The target was a DUF6922 domain-containing protein from the Microgenomates group, and the sequence used may represent a single domain of it.

Target sequence: MALPKFLQPCLASYNLGQLNIKRDKILIITSVLNQGGYRTLKWLTKTYGQKEIKSVVRNPVRGMWYEWILKYWLKIFGAKLPNQIYQKAIIKL

The site was mostly helical, with aromatic and aliphatic side chains bordered by lysines. The binder was a 63-residue minibinder that met it with three helices and nearby loops.

Starting design: MKPEDMTDEELIEELESFGANLSDEEVKEVLEAAKEAKKKGAPNPVFDKLTEYYEKRLKKKKN

Predicted starting complex, target first:
Amino acid sequence: MALPKFLQPCLASYNLGQLNIKRDKILIITSVLNQGGYRTLKWLTKTYGQKEIKSVVRNPVRGMWYEWILKYWLKIFGAKLPNQIYQKAIIKL
Amino acid sequence: MKPEDMTDEELIEELESFGANLSDEEVKEVLEAAKEAKKKGAPNPVFDKLTEYYEKRLKKKKN
Repeated sequence: MALPKFLQPCLASYNLGQLNIKRDKILIITSVLNQGGYRTLKWLTKTYGQKEIKSVVRNPVRGMWYEWILKYWLKIFGAKLPNQIYQKAIIKL
Repeated sequence: MKPEDMTDEELIEELESFGANLSDEEVKEVLEAAKEAKKKGAPNPVFDKLTEYYEKRLKKKKN
């Protein structure tokens, strides 16, 4: 059940041993899409289905996304969000 | 198959398949977003490679 240790940089504030792939999928997918590179994104696509990954981007958790990252994934996935949903998802400083 | 056994090219193909067939206008929007991401974010070689893929796609369609 433990997540691979190479995910730790994407989930820097979390104890990987206390995360669960099924229970915490929204957090994990969001974090990897925001900060992941080749290895972590490869793991993500092998661990979750396309529909699950796309759903997280189309229903972004409030306040958890870098704007330039969310915008990029939305464009690549061919998805559009109402502006209110998009703006609420962006990390506020 | 372990994530480490997937090639970088296989990852790019997988990610592109999420979007189905984007229109030329949608691809242009991807390129605009890529410029912003590169300017504002840390370097991400996956984004660079996906962007390169879409740049080449636009050039092919002009032929």

All structures and outcomes came from a predictive model, and none was tested experimentally. Each variant was made from the current lead, initially the starting design, and compared with it. Changes always refer to binder positions.

Applied to the starting design, G19T+P45I was predicted to disfavor binding strongly. Gly19 in helix 1 had only grazed target Ile76 and Phe77, while Pro45 in helix 3 had rested on target Tyr38. The variant had no reliable pose. Both new side chains branch close to the backbone and may have been hard to accommodate, but their effects could not be separated.

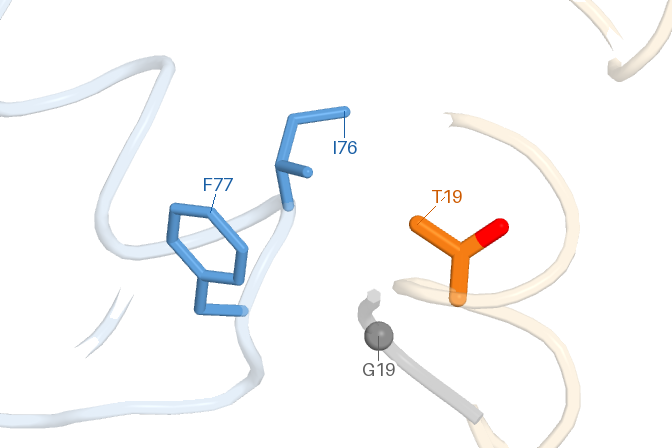
G19T near target Ile76 and Phe77, with the old side chain in gray, the new one in orange and target residues in blue. Only one of the repeated predictions is pictured each time, with dashes for its possible hydrogen bonds; the description keeps to bonds found in a majority of the models.

If L11E+L50A were made, the model indicated, binding would probably be severely compromised. Leu11 in helix 1 had packed against target Tyr38, Leu41 and Lys42, and Leu50 in helix 3 against target Trp73. No dependable pose emerged. Placing a carboxylate in a largely nonpolar contact and shortening another leucine plausibly removed too much hydrophobic packing.

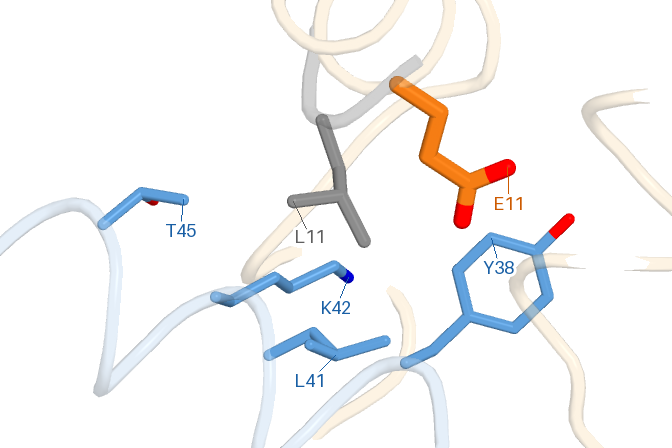
L11E laid onto the earlier design's pose, with target Tyr38, Leu41, Lys42 and Thr45.

With P3L+D8E, the binder was predicted to bind much less readily. In the N-terminal loop, Pro3 had touched target Lys42 and Trp43, whereas Leu3 touched target Phe6 and Trp43. In helix 1, Glu8 kept the packing of Asp8 on target Tyr38 but lost its salt bridge to Lys42, suggesting that side-chain length mattered as well as charge. Binder Thr51 also lost its hydrogen bond to target Tyr72.

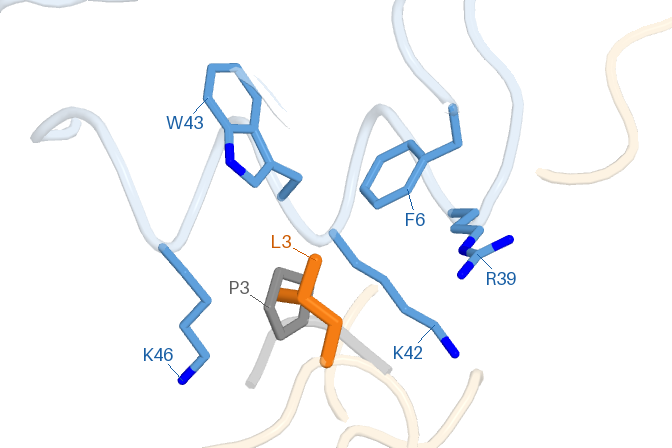
P3L with target Phe6, Arg39, Lys42, Trp43 and Lys46.

The M6Y+E29Y variant was expected to bind far less tightly than the current lead. Met6, in the N-terminal loop, had lain against target Lys42 and Lys46, with a backbone hydrogen bond to Lys42. Glu29 in helix 2 had formed a salt bridge with target Lys75. The model could not place the variant with confidence, perhaps because rigid rings suited these lysine-lined edges poorly.

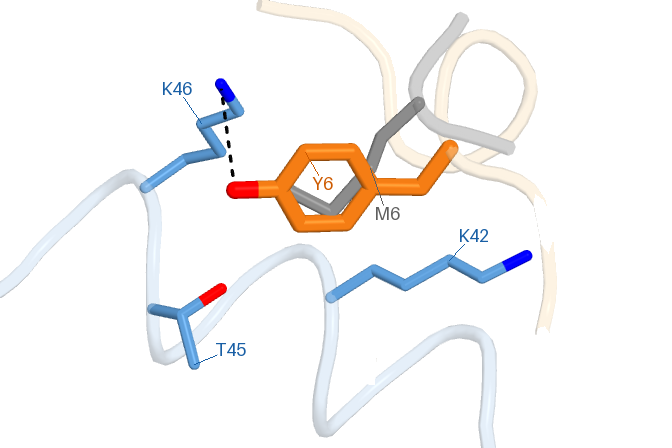
M6Y with target Lys42, Thr45 and Lys46.

The E4A+F47W form gripped the target much less tightly in the prediction. Glu4, in the same loop, had paired with target Arg39, and Phe47 in helix 3 had sat among target Ile69, Tyr72 and Trp73. No trustworthy pose was obtained. Alanine could not maintain the salt bridge, and the indole may have been too large for the pocket.

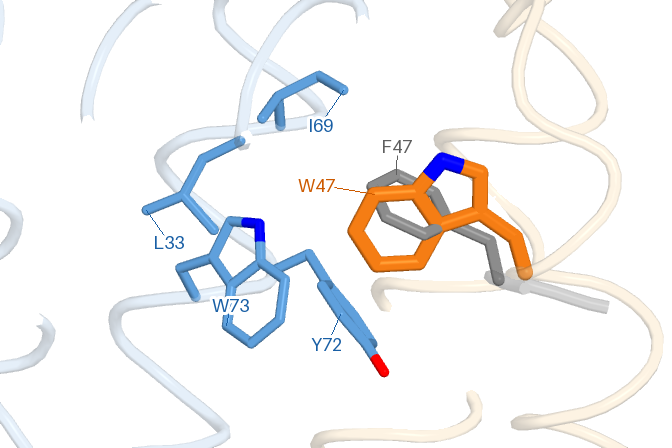
F47W with target Leu33, Ile69, Tyr72 and Trp73.

By the model's reckoning, F18W+K40R was a stronger binder, and it became the current lead. In helix 1, Trp18 retained the contacts of Phe18 with target Gln50, Ile53 and Phe77 and also reached Thr45 and Trp73. In helix 2, Arg40 stayed on target Trp68, as Lys40 had, and added a salt bridge to Glu67. Broader packing, the new charge pair or both may have outweighed the loss of a hydrogen bond from binder Ser17 to target Gln50.

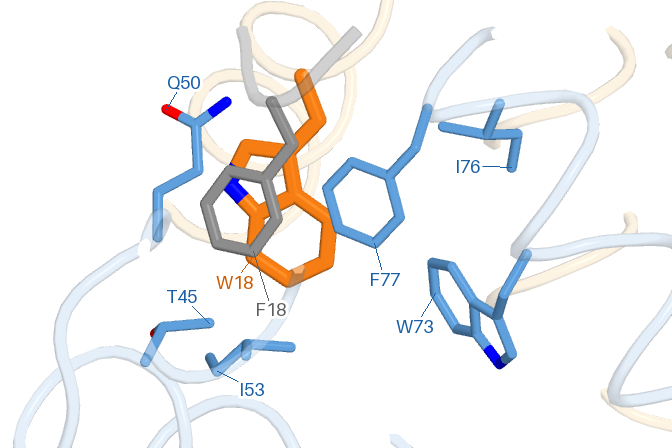
F18W with target Thr45, Gln50, Ile53, Trp73, Ile76 and Phe77.

Applied to this lead, F47Y+T51N was predicted to favor binding. Tyr47 kept the packing on target Ile69, Tyr72 and Trp73, extended it to Leu41, and hydrogen-bonded to Trp73 and the backbone of Leu33. Its hydroxyl thus appeared to find polar partners within a hydrophobic pocket. One turn along helix 3, Asn51 preserved the hydrogen bond of Thr51 to target Tyr72 and also packed against that residue. Both changes were carried forward into the new lead, joining F18W+K40R.

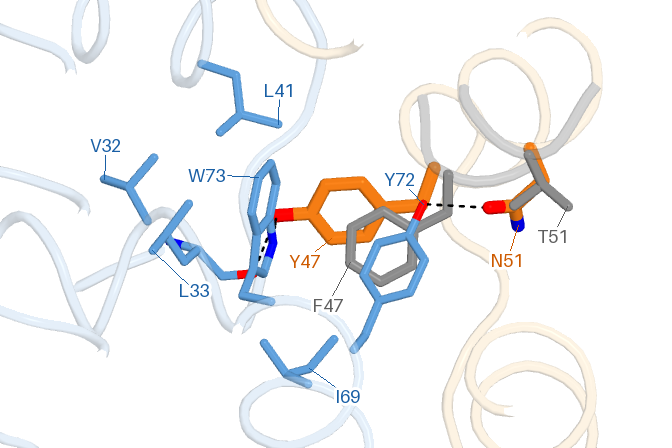
F47Y+T51N with target Val32, Leu33, Leu41, Ile69, Tyr72 and Trp73.

If G19K+R40N were introduced, predicted binding would probably be badly compromised. Lys19, like the glycine it replaced, scarcely touched target Ile76. The shorter, neutral Asn40 remained on target Trp68 but gave up the salt bridge to Glu67, and binder Tyr47 lost contact with target Leu41. The missing charge pair was a plausible cause, although both replacements of Gly19 had now appeared in poor variants.

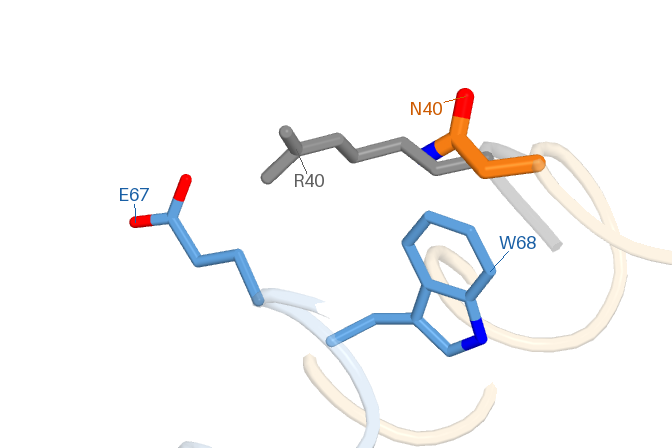
R40N with target Glu67 and Trp68.

Carrying P45F+Y47M, the binder was computed to engage the target far less readily. Phe45 packed on target Tyr38, which Pro45 only brushed in the current lead. Met47, however, retained only the contact with target Tyr72, losing the hydrogen bonds and the remaining packing of Tyr47. A flexible thioether seemed a poor substitute for the phenol, and the added contact at position 45 evidently did not compensate.

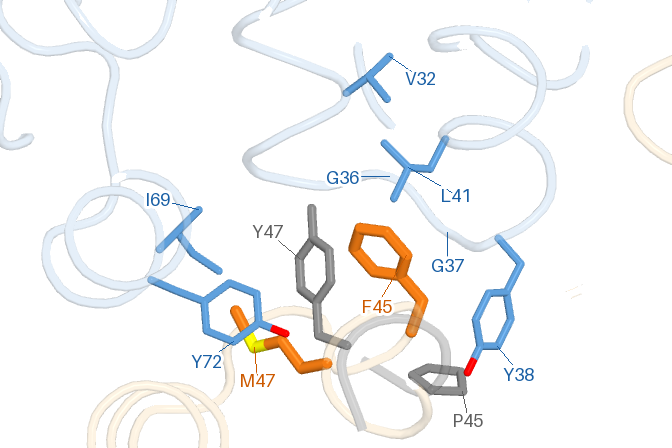
P45F+Y47M with target Gly37, Tyr38, Leu41, Ile69 and Tyr72.

According to the model, V30N+Y54W should bind much less tightly than the current lead. Val30 in helix 2 had packed against target Tyr72, Lys75 and Ile76, whereas the polar Asn30 reached only Lys75. In helix 3, Tyr54 had rested on target Ile76, but Trp54 merely skimmed Tyr72. Both positions therefore let go of Ile76, suggesting that nonpolar cover of this patch was important.

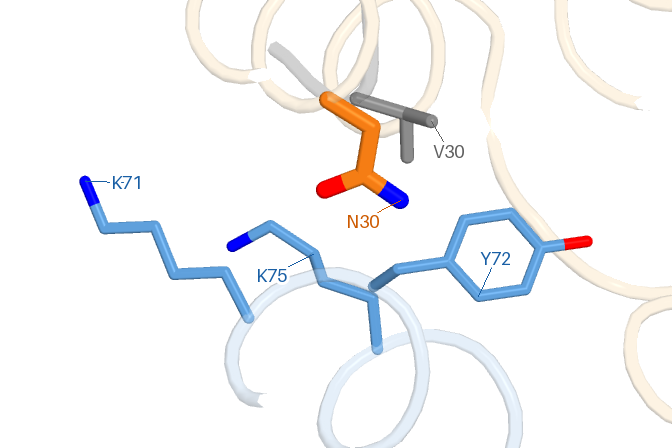
V30N with target Lys71, Tyr72 and Lys75, the old binder laid onto the new pose.

The L22Y+N51I form had a far weaker modelled grip on the target. Leu22, in the loop after helix 1, had packed on target Ile76, and Asn51 had hydrogen-bonded to target Tyr72. The variant's placement was too uncertain to interpret. Isoleucine could not supply that side-chain hydrogen bond, and tyrosine may have crowded the loop contact.

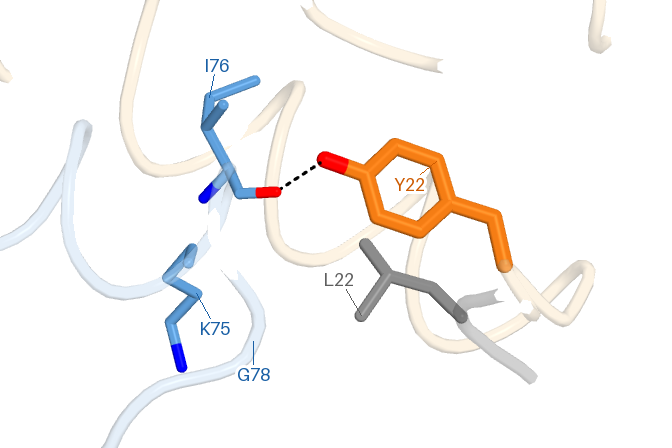
L22Y with target Lys75, Ile76 and Gly78.

In the model's estimate, W18F+E29R was about as good a binder as the current lead, which was retained. Phe18 lost target Thr45 but kept Gln50, Ile53, Trp73 and Phe77, and binder Glu14 picked up the Thr45 contact. Arg29 gave up the salt bridge to target Lys75 and hardly touched it. Unless the changes offset each other, neither the larger ring nor this salt bridge was essential, which hinted that Arg40 had contributed to the earlier gain.

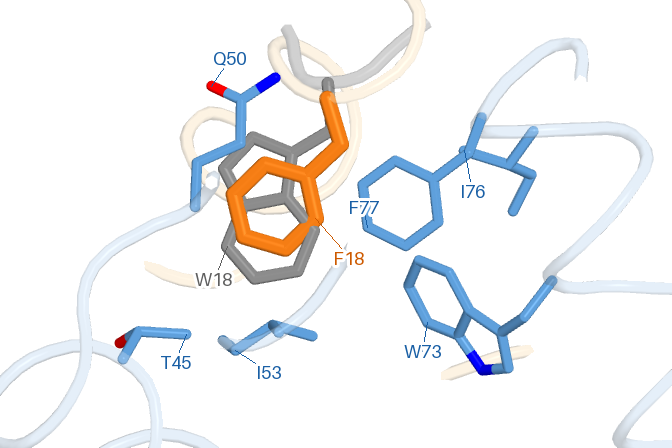
W18F with target Thr45, Gln50, Ile53, Trp73, Ile76 and Phe77.

Applied to the current lead, M6L+T7S was predicted to be roughly binding-neutral, and it was not carried forward. Leu6 preserved the backbone hydrogen bond and packing with target Lys42, losing only the contact with Lys46. Its loop neighbor Ser7 was as marginal to target Lys42 as Thr7 had been. These conservative changes apparently left the useful part of the loop contact intact.

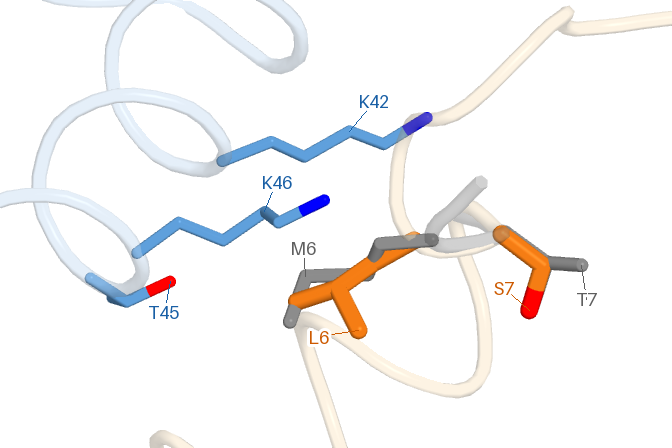
M6L+T7S with target Lys42, Thr45 and Lys46.

With V30W+V46R in place, binding would probably be greatly impaired, by the model's account. The pose shifted. Trp30 lay against target Trp68, Ile69 and Tyr72, abandoning Lys75 and Ile76. Val46 in helix 3 had fitted against target Gly37, Tyr38 and Leu41, whereas Arg46 formed hydrogen bonds to the backbone of target Gln35 and Gly36. The larger side chains seemed unable to fit where the compact valines had been.

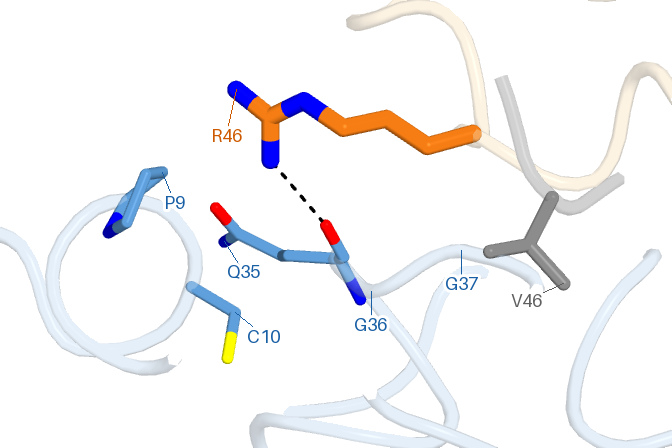
V46R with target Pro9, Cys10, Gln35, Gly36 and Gly37, the old binder laid onto the new pose.

Given L22M+Y47F, the binder was expected to bind much less readily. Met22 touched target Lys75 in place of Ile76, and binder Val30 also lost Ile76. Phe47 still packed on target Ile69, Tyr72 and Trp73, but lacked the Leu41 contact and the hydrogen bonds to Leu33 and Trp73. This was consistent with a role for the Tyr47 hydroxyl, although the loss of packing on Ile76 was also a possible cause.

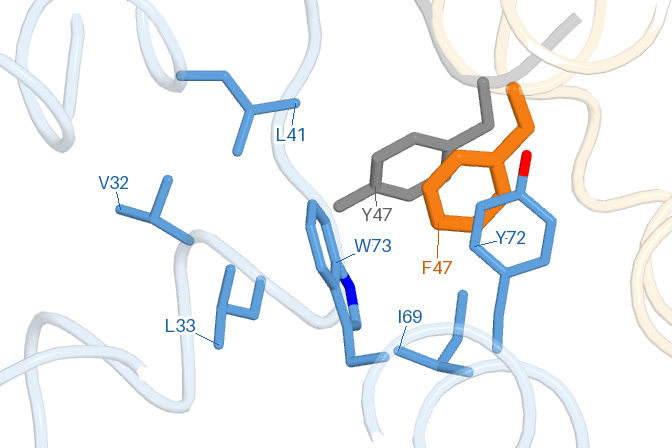
Y47F with target Val32, Leu33, Leu41, Ile69, Tyr72 and Trp73.

The D8N+E29F variant was predicted to bind far less tightly than the current lead. Asn8 stayed on target Tyr38 but exchanged the salt bridge with Lys42 for a hydrogen bond. Phe29 packed on target Lys75 without pairing with its charge, and binder Leu15, Ala33 and Ala34 lost contacts. Since the variant containing Arg29 had tolerated losing the Lys75 salt bridge, the neutral residue at position 8 or the ring at position 29 was the likelier liability.

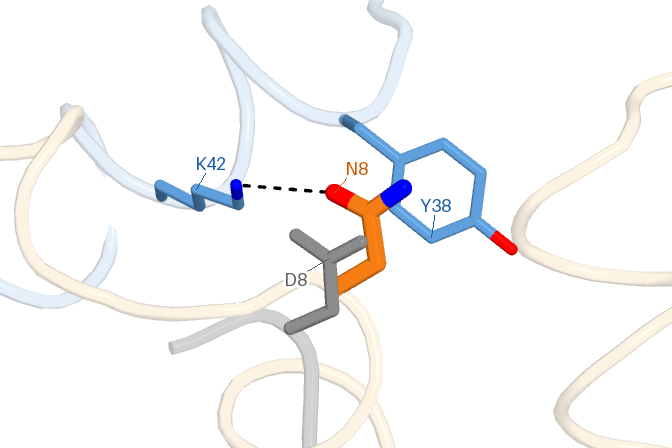
D8N with target Tyr38 and Lys42.

The L11E+E36Q form held the target much less tightly in the computation and yielded no credible pose. Glu36 in helix 2 had formed a salt bridge with target Lys71 while lying close to the like-charged Glu67, so glutamine would have removed both an attraction and a repulsion. Glu11 again put a charge where leucine had packed against target Tyr38, Leu41 and Lys42, making it the more obvious suspect.

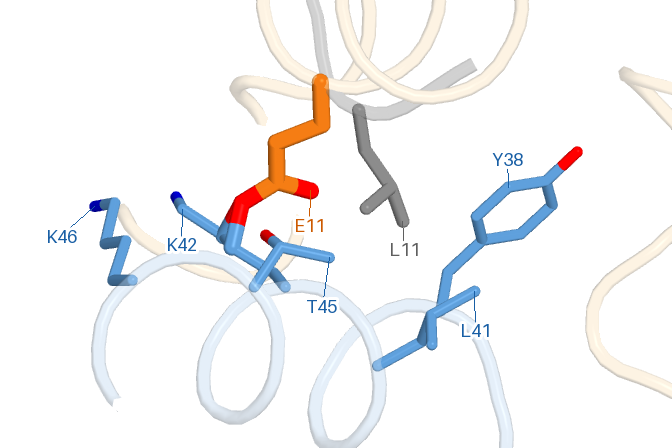
L11E with target Tyr38, Leu41, Lys42, Thr45 and Lys46.

As the model judged it, L11Y+E36K was a far weaker binder than the current lead. No pose could be assigned with confidence. Lys36 might have paired with target Glu67, but would have faced the positive Lys71 that Glu36 had engaged. Tyr11 brought a bulky ring to the leucine's place beside target Tyr38 and Leu41. Every replacement of Leu11 had coincided with an unresolved pose, suggesting a need for both aliphatic character and the right size, though none was tested alone.

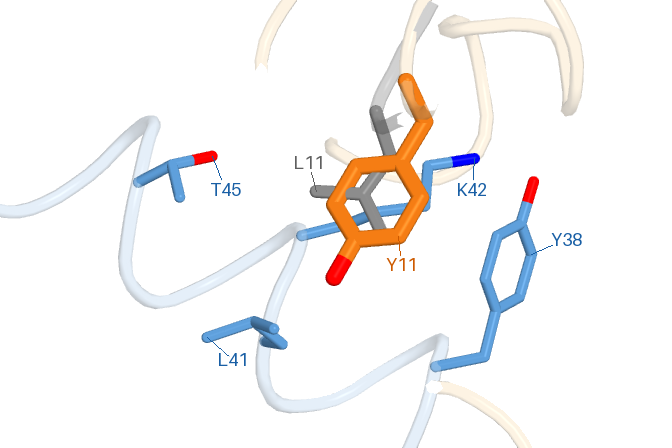
L11Y with target Tyr38, Leu41, Lys42 and Thr45.

The best design overall was F18W+K40R+F47Y+T51N. It was predicted to bind far better than the starting design, and its interface was modelled with confidence.

Final design: MKPEDMTDEELIEELESWGANLSDEEVKEVLEAAKEAKKRGAPNPVYDKLNEYYEKRLKKKKN

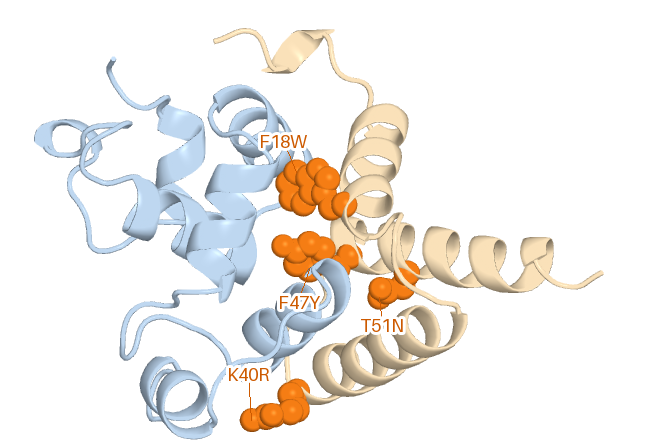
The final complex, with the target in pale blue, the binder in pale orange and side chains that differ from the start as orange spheres.

Because changes were always paired, the preferences at individual positions remained inferences. The predictions favored an aromatic center, with binder Tyr47 among target Leu41, Ile69, Tyr72 and Trp73, hydrogen-bonded to Trp73 and the Leu33 backbone. Beside it they favored a small polar residue, Asn51, bonded to target Tyr72, and either tryptophan or phenylalanine at binder position 18 against target Ile53, Trp73 and Phe77. Compact aliphatic side chains suited the surrounding surface: binder Leu11 and Val46 on target Tyr38 and Leu41, Leu50 on target Trp73, and Leu22 and Val30, assisted by Tyr54, on target Ile76.

At the rim, the predictions favored binder Asp8 opposite target Lys42 and binder Arg40 against target Glu67 and Trp68, while binder positions 6 and 7 tolerated conservative changes and position 29 tolerated arginine. They argued against charge or extra bulk at binder positions 11, 30 and 46, polar replacement of Val30, and rings at position 29. They also favored keeping Gly19 and Pro45, and avoiding any replacement of Tyr47 that gave up its combination of ring packing and hydrogen bonding.